Side-chain edits in a nanobody against serine O-acetyltransferase

The target was serine O-acetyltransferase from Bacillota, possibly a single domain of it: MSDLLIARARAALFEVIDPELGINIVDLGLVYDVQVNDDHATIKMTLTTPGCPLHDSIKNGVKSRLMLIDGINHVTVNLVWEPAWTPANMSSRALEKLS

The starting nanobody, numbered sequentially along its chain, was: QVKLQESGGGLVQPGESLTLSCAVSVRIPLNLELGWYRQAPGKQREMVASIFGERITRYLDSVKGRFTVSRDNTKNTVKLQMNSLKPEDTAIYYCNAIRYSPGDEENYWGQGTQVTVSS

Predicted complex (target, then binder):
């Protein structure tokens, strides 16, 4: 059950777009961990810039998308700054979009 | 091939400002990270500031609030505004570009420009 919810959560995270680069947060390498325990999803993630005023927009996007999933009733987004994000975190797909 | 040419170095007094500029030989693509490194005598080269995209910046802790990196894609330049300079900022400053591709990073370096802050 939790593995299925984790997979659905990761799929939903592809819909959350970073407004600075126009790329979803999974392909940007911003998502460090996705866990679902019972009906509570916990996302460990970072942002491209600490202190960016747009970080609330991204956090709210994560919460909104995950709350749509049957079986998830609570969402916690843990923003972390270690390890710091670099462009090397990006997937091949993301790098191709920027090339 | 990315070629980088720095300008703007010099000798200044503590508390003064300098603007470094780096001319980039190509149109600046979105996958190019631009920045500044410095190397003082007897020390390892260290990252001072970088910019990726329009606003994704990084700074060495000791220069935060004093230095600002920016880019002008119309002029194909990256600049480092250095305010409130201290003797500890004395170094050769290098323009750097990193092109990211899947599984690889290509580094490009300028020749360096000397910044000297008198003690």
């Amino acid at each position: 059950m939790s593995d299925l919810l984790i997979a659905r959560a990761r799929a939903a995270l592809f819909e959350v777009i970073d407004p600075e680069l126009g790329i979803n947060i999974v392909d940007l390498g911003l998502v460090y961990d996705v866990q679902v325990n019972d009906d509570h999803a916990t996302i460990k993630m970072t942002l491209t810039t600490p202190g960016c005023p747009l970080h609330d927009s991204i956090k709210n996007g994560v919460k909104s998308r995950l709350m749509l999933i049957d079986g998830i009733n609570h969402v916690t987004v843990n923003l972390v700054w270690e390890p710091a994000w670099t462009p090397a975190n990006m997937s091949s797909r993301a790098l191709e979009k920027l090339s | 091939q990315v070629k980088l040419q720095e300008s703007g170095g010099g000798l200044v007094q503590p508390g003064e400002s300098l603007t470094l500029s780096c001319a980039v030989s190509v149109r600046i693509p979105l996958n190019l990270e631009l920045g500044w490194y410095r190397q003082a005598p007897g020390k390892q080269r260290e990252m001072v500031a970088s910019i990726f995209g329009e606003r994704i910046t990084r700074y060495l802790d000791s220069v935060k609030g004093r230095f600002t990196v920016s880019r002008d894609n119309t002029k194909n330049t990256v600049k480092l505004q250095m305010n409130s300079l201290k003797p500890e900022d004395t170094a050769i400053y290098y323009c750097n570009a990193i092109r990211y591709s899947p599984g690889d990073e290509e580094n490009y370096w300028g020749q360096g420009t000397q910044v000297t802050v008198s003690s």

No experiment supports the structures or binding outcomes described here; all are computed predictions.

1. F52P+I56L, both in CDR2, ranked far worse than the starting design, which remained the incumbent. The binder's Phe52 had rested against target Trp85, Pro87, Met90 and Leu98, and its Ile56 against target Leu21, Thr48 and Trp85. The candidate could not be placed reliably on the target. Proline removes the aromatic ring and restricts the backbone, which may have disrupted this largely hydrophobic contact, although the reshaped side chain at 56 could also have contributed.

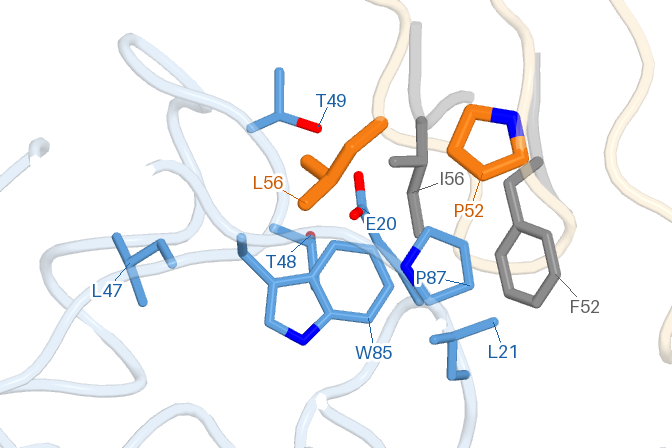
F52P+I56L overlaid on the incumbent's pose near target Leu21, Thr48, Trp85 and Pro87, with old side chains gray, new ones orange and target residues blue. Throughout, dashed lines are the polar contacts of just the one model drawn; the discussion ignores those that don't recur across predictions.

2. N31I+R58T was predicted to bind worse than the incumbent. In CDR1, Ile31 kept the asparagine's contacts with target Leu98 and Ser99 and also reached Leu95. In CDR2, Arg58 had hydrogen-bonded to the backbone of target Trp85, whereas the shorter threonine made no lasting contact. An added hydrophobic contact was thus no guarantee of improvement.

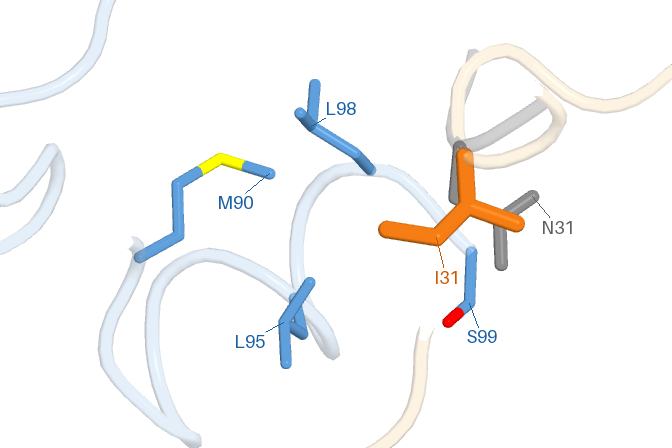
N31I beside target Met90, Leu95, Leu98 and Ser99.

3. L30R+R58N ranked better and became the incumbent. Like the leucine before it, Arg30 in CDR1 lay against target Leu98, but it added a hydrogen bond to the backbone of target Leu21. Arginine suits such a site because its aliphatic stem can pack while its tip donates hydrogen bonds. Asn58 gave up the bond to target Trp85, while target Glu20 gained a hydrogen bond from the binder's Arg55 backbone and a contact with its Ile56. These gains plausibly outweighed the loss.

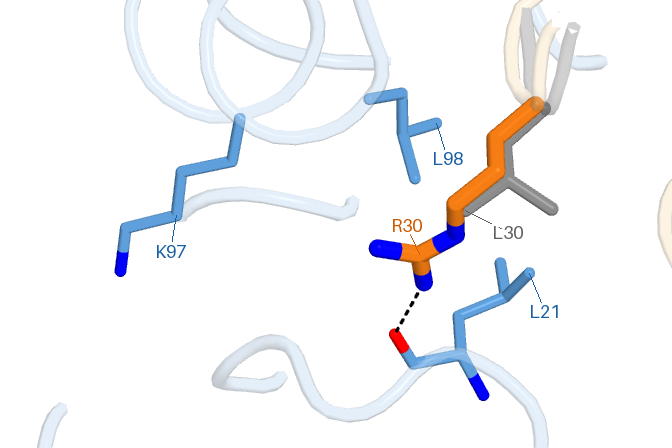
L30R with target Leu21, Lys97 and Leu98.

4. E33G+P102S gave a poorer predicted binder than the new incumbent. Glycine removed the contact between CDR1's Glu33 and target Pro87. In CDR3, Pro102 had touched target Ser92 and Leu95, and serine kept only Ser92. The backbones of binder Arg30 and Asn31 formed hydrogen bonds with that of target Leu98, but apparently did not make up for the lost packing.

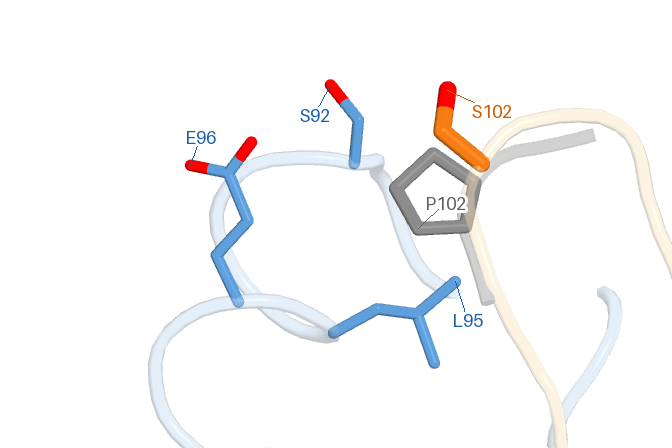
P102S near target Ser92, Leu95 and Glu96.

5. With R30S+F52H, the design ranked far worse. No dependable model of the complex emerged. Serine was probably too short to reproduce Arg30's bond to the target Leu21 backbone. Histidine put a more polar ring where the binder's Phe52 had met target Leu21, Trp85, Pro87, Met90 and Leu98, so either edit could have been costly.

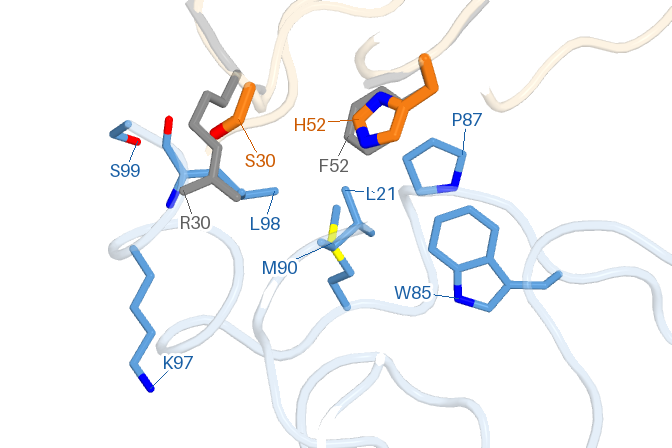
R30S+F52H superimposed on the incumbent's pose, with target Leu21, Trp85, Met90 and Leu98.

6. E54S+I56Y, both in CDR2, was predicted to bind better and was carried forward as the incumbent. The binder's Glu54 had only grazed target Glu20, whereas Ser54 hydrogen-bonded to it through backbone and side chain. Tyr56 preserved the packing on target Leu21, Thr48 and Trp85, left Glu20, and hydrogen-bonded to Asp18. Removing a negative charge and offering hydroxyl groups probably suited these acidic residues. Nearby, binder Arg55 settled against target Cys52 and Leu54, and binder Asn58 bonded to the target Trp85 backbone. The binder also gave up Arg55's backbone bond to Glu20, Phe52's contact with Leu21 and Pro102's with Ser92.

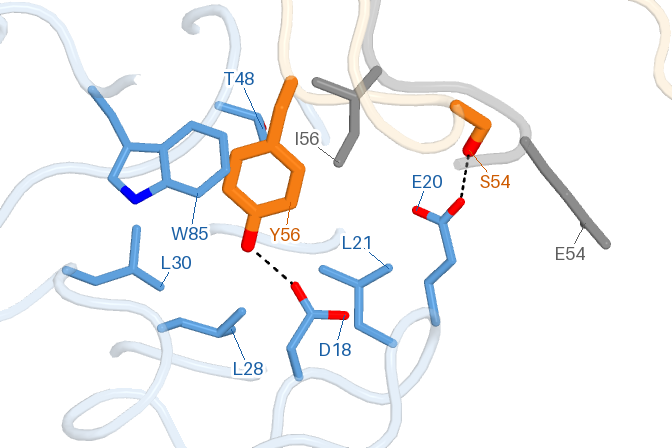
E54S+I56Y among target Asp18, Glu20, Leu21, Thr48 and Trp85.

7. R30E+Y100F ranked worse than this incumbent. The binder's Glu30 still touched target Leu98, but its carboxylate could not donate arginine's hydrogen bond to the Leu21 backbone. In CDR3, Phe100 covered target Pro87 and Ala88 as tyrosine had. Binder Arg55 also slipped off target Leu54. The contacts pointed toward position 30, without ruling out a role for the tyrosine hydroxyl.

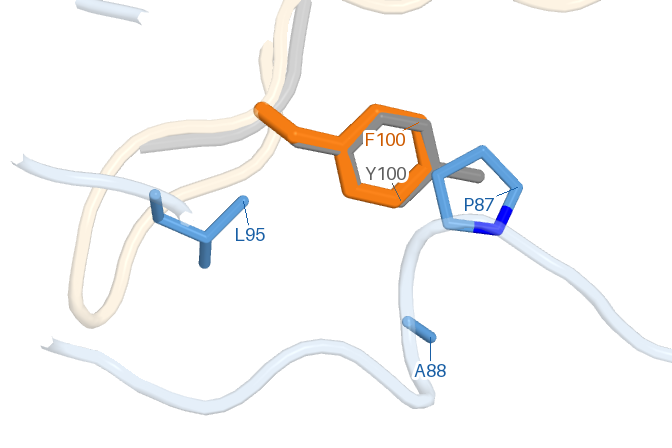
Y100F next to target Pro87, Ala88 and Leu95.

8. N31Y+S54G made a far poorer predicted binder. Its position on the target was too uncertain for new contacts to be read. Tyrosine may have been too bulky where the binder's Asn31 had met target Leu98. Glycine removed the hydroxyl that had bonded to target Glu20 and may also have loosened CDR2.

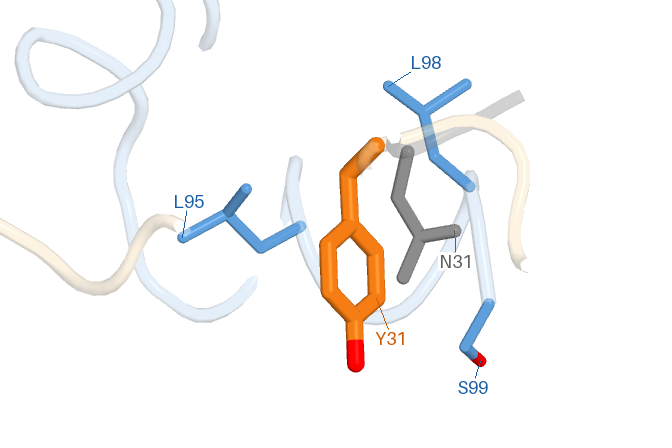
N31Y with target Leu95, Leu98 and Ser99.

9. E33F+Y56F was predicted to bind far worse. The binder's Phe33 touched target Pro87, as glutamate had. Phe56 retained the tyrosine's packing and added target Leu30, but had no hydroxyl to bond with Asp18. Binder Arg55 gained a salt bridge to that aspartate and lost contact with target Cys52. The missing hydroxyl was a plausible cause, though the large ring at 33 was not tested separately.

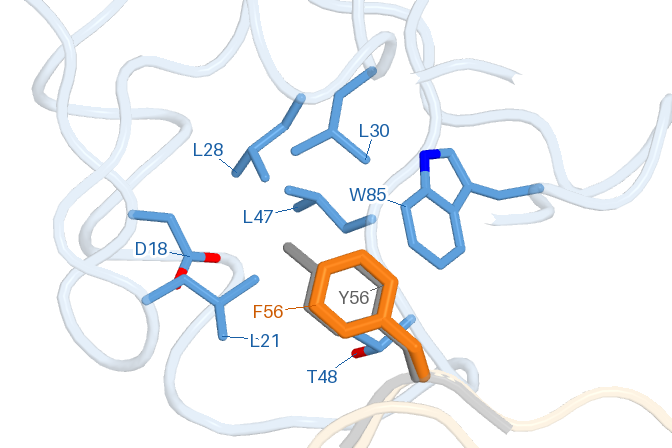
Y56F near target Asp18, Leu21, Leu30, Thr48 and Trp85.

10. The candidate with G53L+R55K, both in CDR2, ranked far worse. Gly53 had only brushed target Glu20, and leucine now leaned on target Leu21. Lys55 kept arginine's salt bridge to Glu20, added one to Asp18 and bonded through its backbone to Thr48, but left target Cys52 and Leu54. Meanwhile, binder Ser54 and Tyr56 lost their hydrogen bonds to Glu20 and Asp18. The new contacts seemed to come at the expense of a more valuable network.

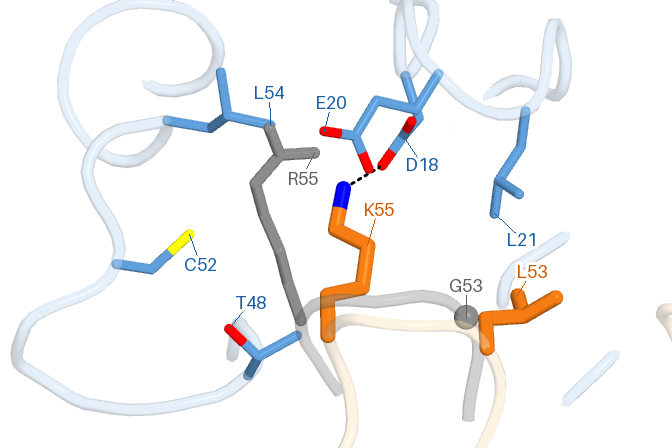
G53L+R55K among target Asp18, Glu20, Leu21, Thr48, Cys52 and Leu54.

11. G53R+E105D was a far poorer predicted binder. The binder's Arg53 reached target Leu21, while shortening Glu105 in CDR3 ended its faint contact with target Ala88. Binder Arg30 gained a bond to the target Lys97 backbone and binder Arg55 packed against Glu20, but Asn31 and Arg55 lost target Leu98 and Cys52, respectively. Together with the previous candidate, this suggested that a large side chain at 53 unsettled its neighbours.

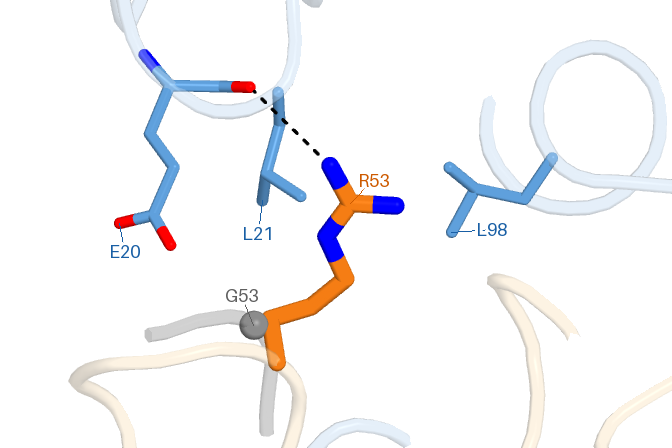
G53R beside target Glu20, Leu21 and Leu98.

12. N31D+N58T ranked far worse. The binder's Asn31 had rested on target Leu98, but aspartate merely skimmed Leu98 and Ser99, perhaps because a charge is costly to bury against leucine. Thr58 hardly reached target Ala84 and Trp85 and lacked the asparagine's bond to the Trp85 backbone. Binder Pro102 also shifted from target Glu96 to Ser92.

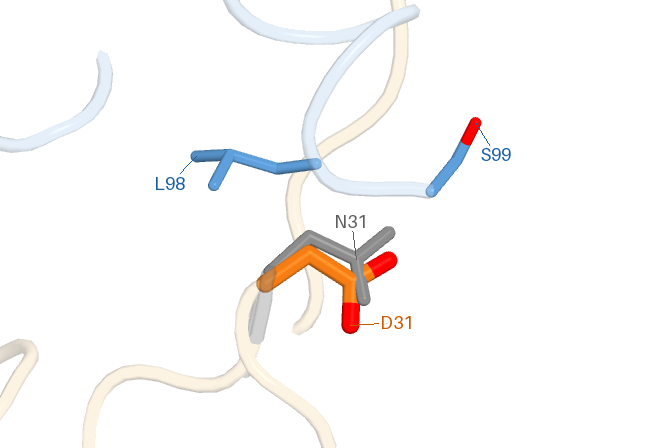
N31D next to target Leu98 and Ser99.

13. With N31P+P102D, the nanobody was predicted to bind far worse. No trustworthy bound arrangement was found. Proline could have distorted CDR1 where Asn31 had met target Leu98. The binder's Pro102 had lain against target Leu95 and Glu96, so an aspartate there would probably have faced both a nonpolar side chain and a like charge.

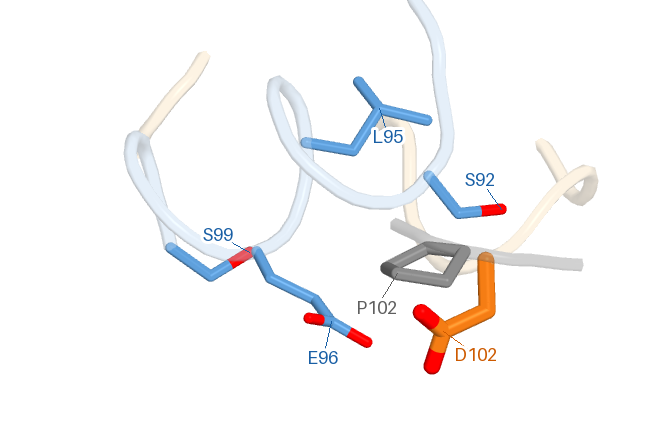
P102D overlaid on the incumbent's pose near target Ser92, Leu95, Glu96 and Ser99.

14. F52W+E105K yielded a far poorer predicted binder. The binder's Trp52 met target Trp85, Pro87, Met90 and Leu98, just as phenylalanine had, and Lys105 lost only a marginal contact with target Ala88. Elsewhere, binder Pro102 gained target Ser92 and binder Arg55 lost target Cys52. These modest changes did not explain so large a drop.

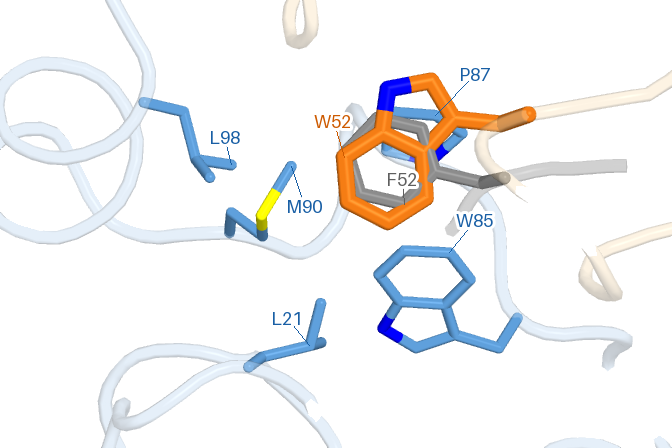
F52W among target Leu21, Trp85, Pro87, Met90 and Leu98.

15. R30M+S54D ranked worse. Methionine preserved Arg30's packing on target Leu98 but could not bond to the Leu21 backbone. The binder's Asp54 kept its backbone bond to target Glu20, yet replaced the serine's hydrogen-bonding hydroxyl with a negative charge close to that glutamate. Lost bonds and repulsion were both plausible costs.

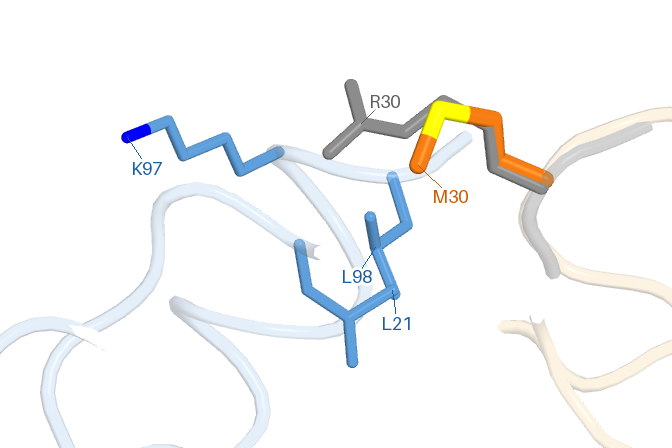
R30M with target Leu21, Lys97 and Leu98.

16. E33K+S54R was predicted to bind worse. The binder's Lys33 stayed on target Pro87. Arg54 retained the backbone bond to target Glu20, but lost the serine's side-chain bond and formed no salt bridge in its place. A short, well-placed donor seemed more useful here than an opposite charge, although the charge reversal at 33 may also have mattered.

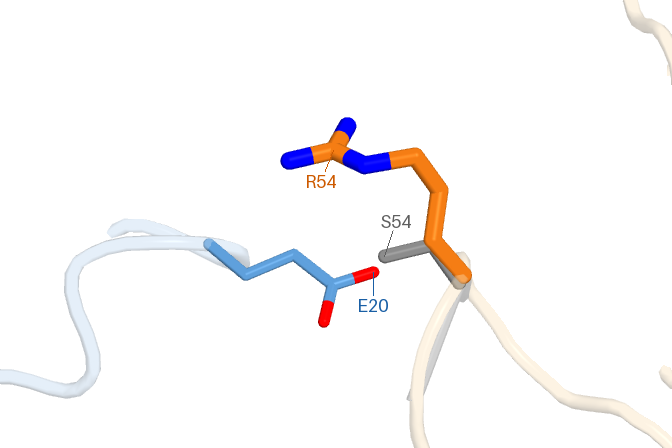
S54R beside target Glu20.

17. N31A+Y56I ranked far worse. The binder's Ala31 kept contact with target Leu98 and added a hydrogen bond between their backbones. Ile56 lay against target Glu20, Leu21, Thr48 and Trp85 but could not bond to Asp18. Binder Arg55 left target Cys52 and Leu54, and binder Asn58 lost its bond to Trp85. These contacts had appeared when Tyr56 was introduced, suggesting that it helped position the surrounding loop.

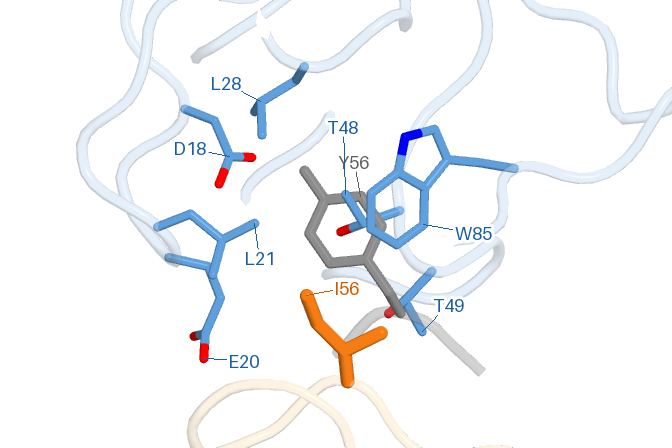
Y56I near target Asp18, Glu20, Leu21, Thr48 and Trp85.

18. F52L+Y100E was a far poorer predicted binder. How it would sit on the target remained unresolved. Leucine offered less surface than the binder's Phe52 to the hydrophobic patch around target Trp85 and Met90. Glutamate put a charge where its Tyr100 had covered the nonpolar target Pro87 and Ala88. The loss of either ring could have been responsible.

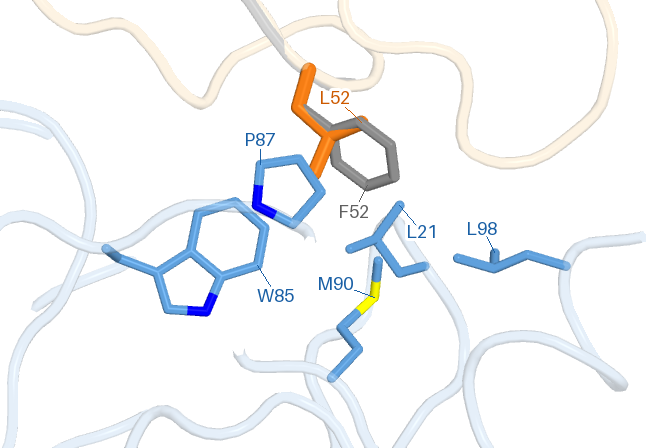
F52L superimposed on the incumbent's pose, with target Leu21, Trp85, Pro87, Met90 and Leu98.

The best design overall was candidate 6, which carried L30R+E54S+I56Y+R58N relative to the start. It was predicted to bind far better than the starting nanobody, with moderate confidence in the modelled interface.

Its sequence was: QVKLQESGGGLVQPGESLTLSCAVSVRIPRNLELGWYRQAPGKQREMVASIFGSRYTNYLDSVKGRFTVSRDNTKNTVKLQMNSLKPEDTAIYYCNAIRYSPGDEENYWGQGTQVTVSS

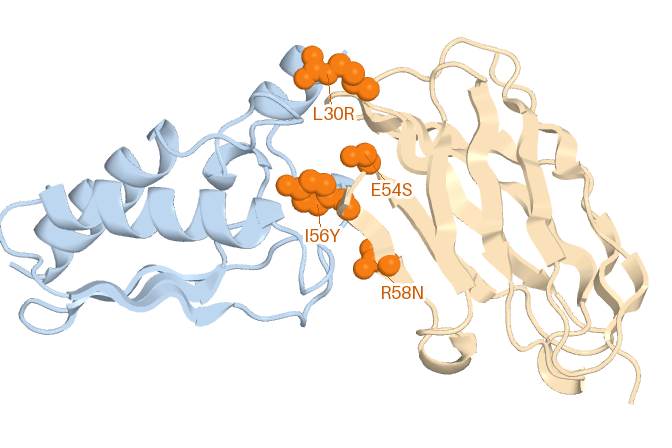
The whole final complex, with the target pale blue, the binder pale orange and the side chains that differ from the start as orange spheres.

Because edits came in pairs, the preferences of individual positions remain inferences. The predictions favored an interface centred on CDR2, with Phe52 on the hydrophobic patch of target Trp85, Pro87, Met90 and Leu98. Beside it, the binder's Tyr56 supplied a ring for target Leu21, Thr48 and Trp85 and a hydroxyl for Asp18. Target Glu20 was best served by a small neutral donor, Ser54, and a salt bridge from Arg55, which also lay against target Cys52 and Leu54. Binder Gly53 stayed small, and Asn58 offered an amide to the target Trp85 backbone.

In CDR1, the predictions favored Arg30, long enough to touch target Leu98 and bond to the Leu21 backbone, along with Asn31 on target Leu98 and Glu33 on target Pro87. In CDR3, they favored the rings of Tyr100 on target Pro87 and Ala88 and of Pro102 on target Leu95 and Glu96. They disfavored candidates that replaced the binder's Phe52 or Asn31, added bulk at 53, removed the hydroxyl at 54 or 56, or placed acidic side chains at 30, 54, 100 or 102, even when new contacts appeared elsewhere.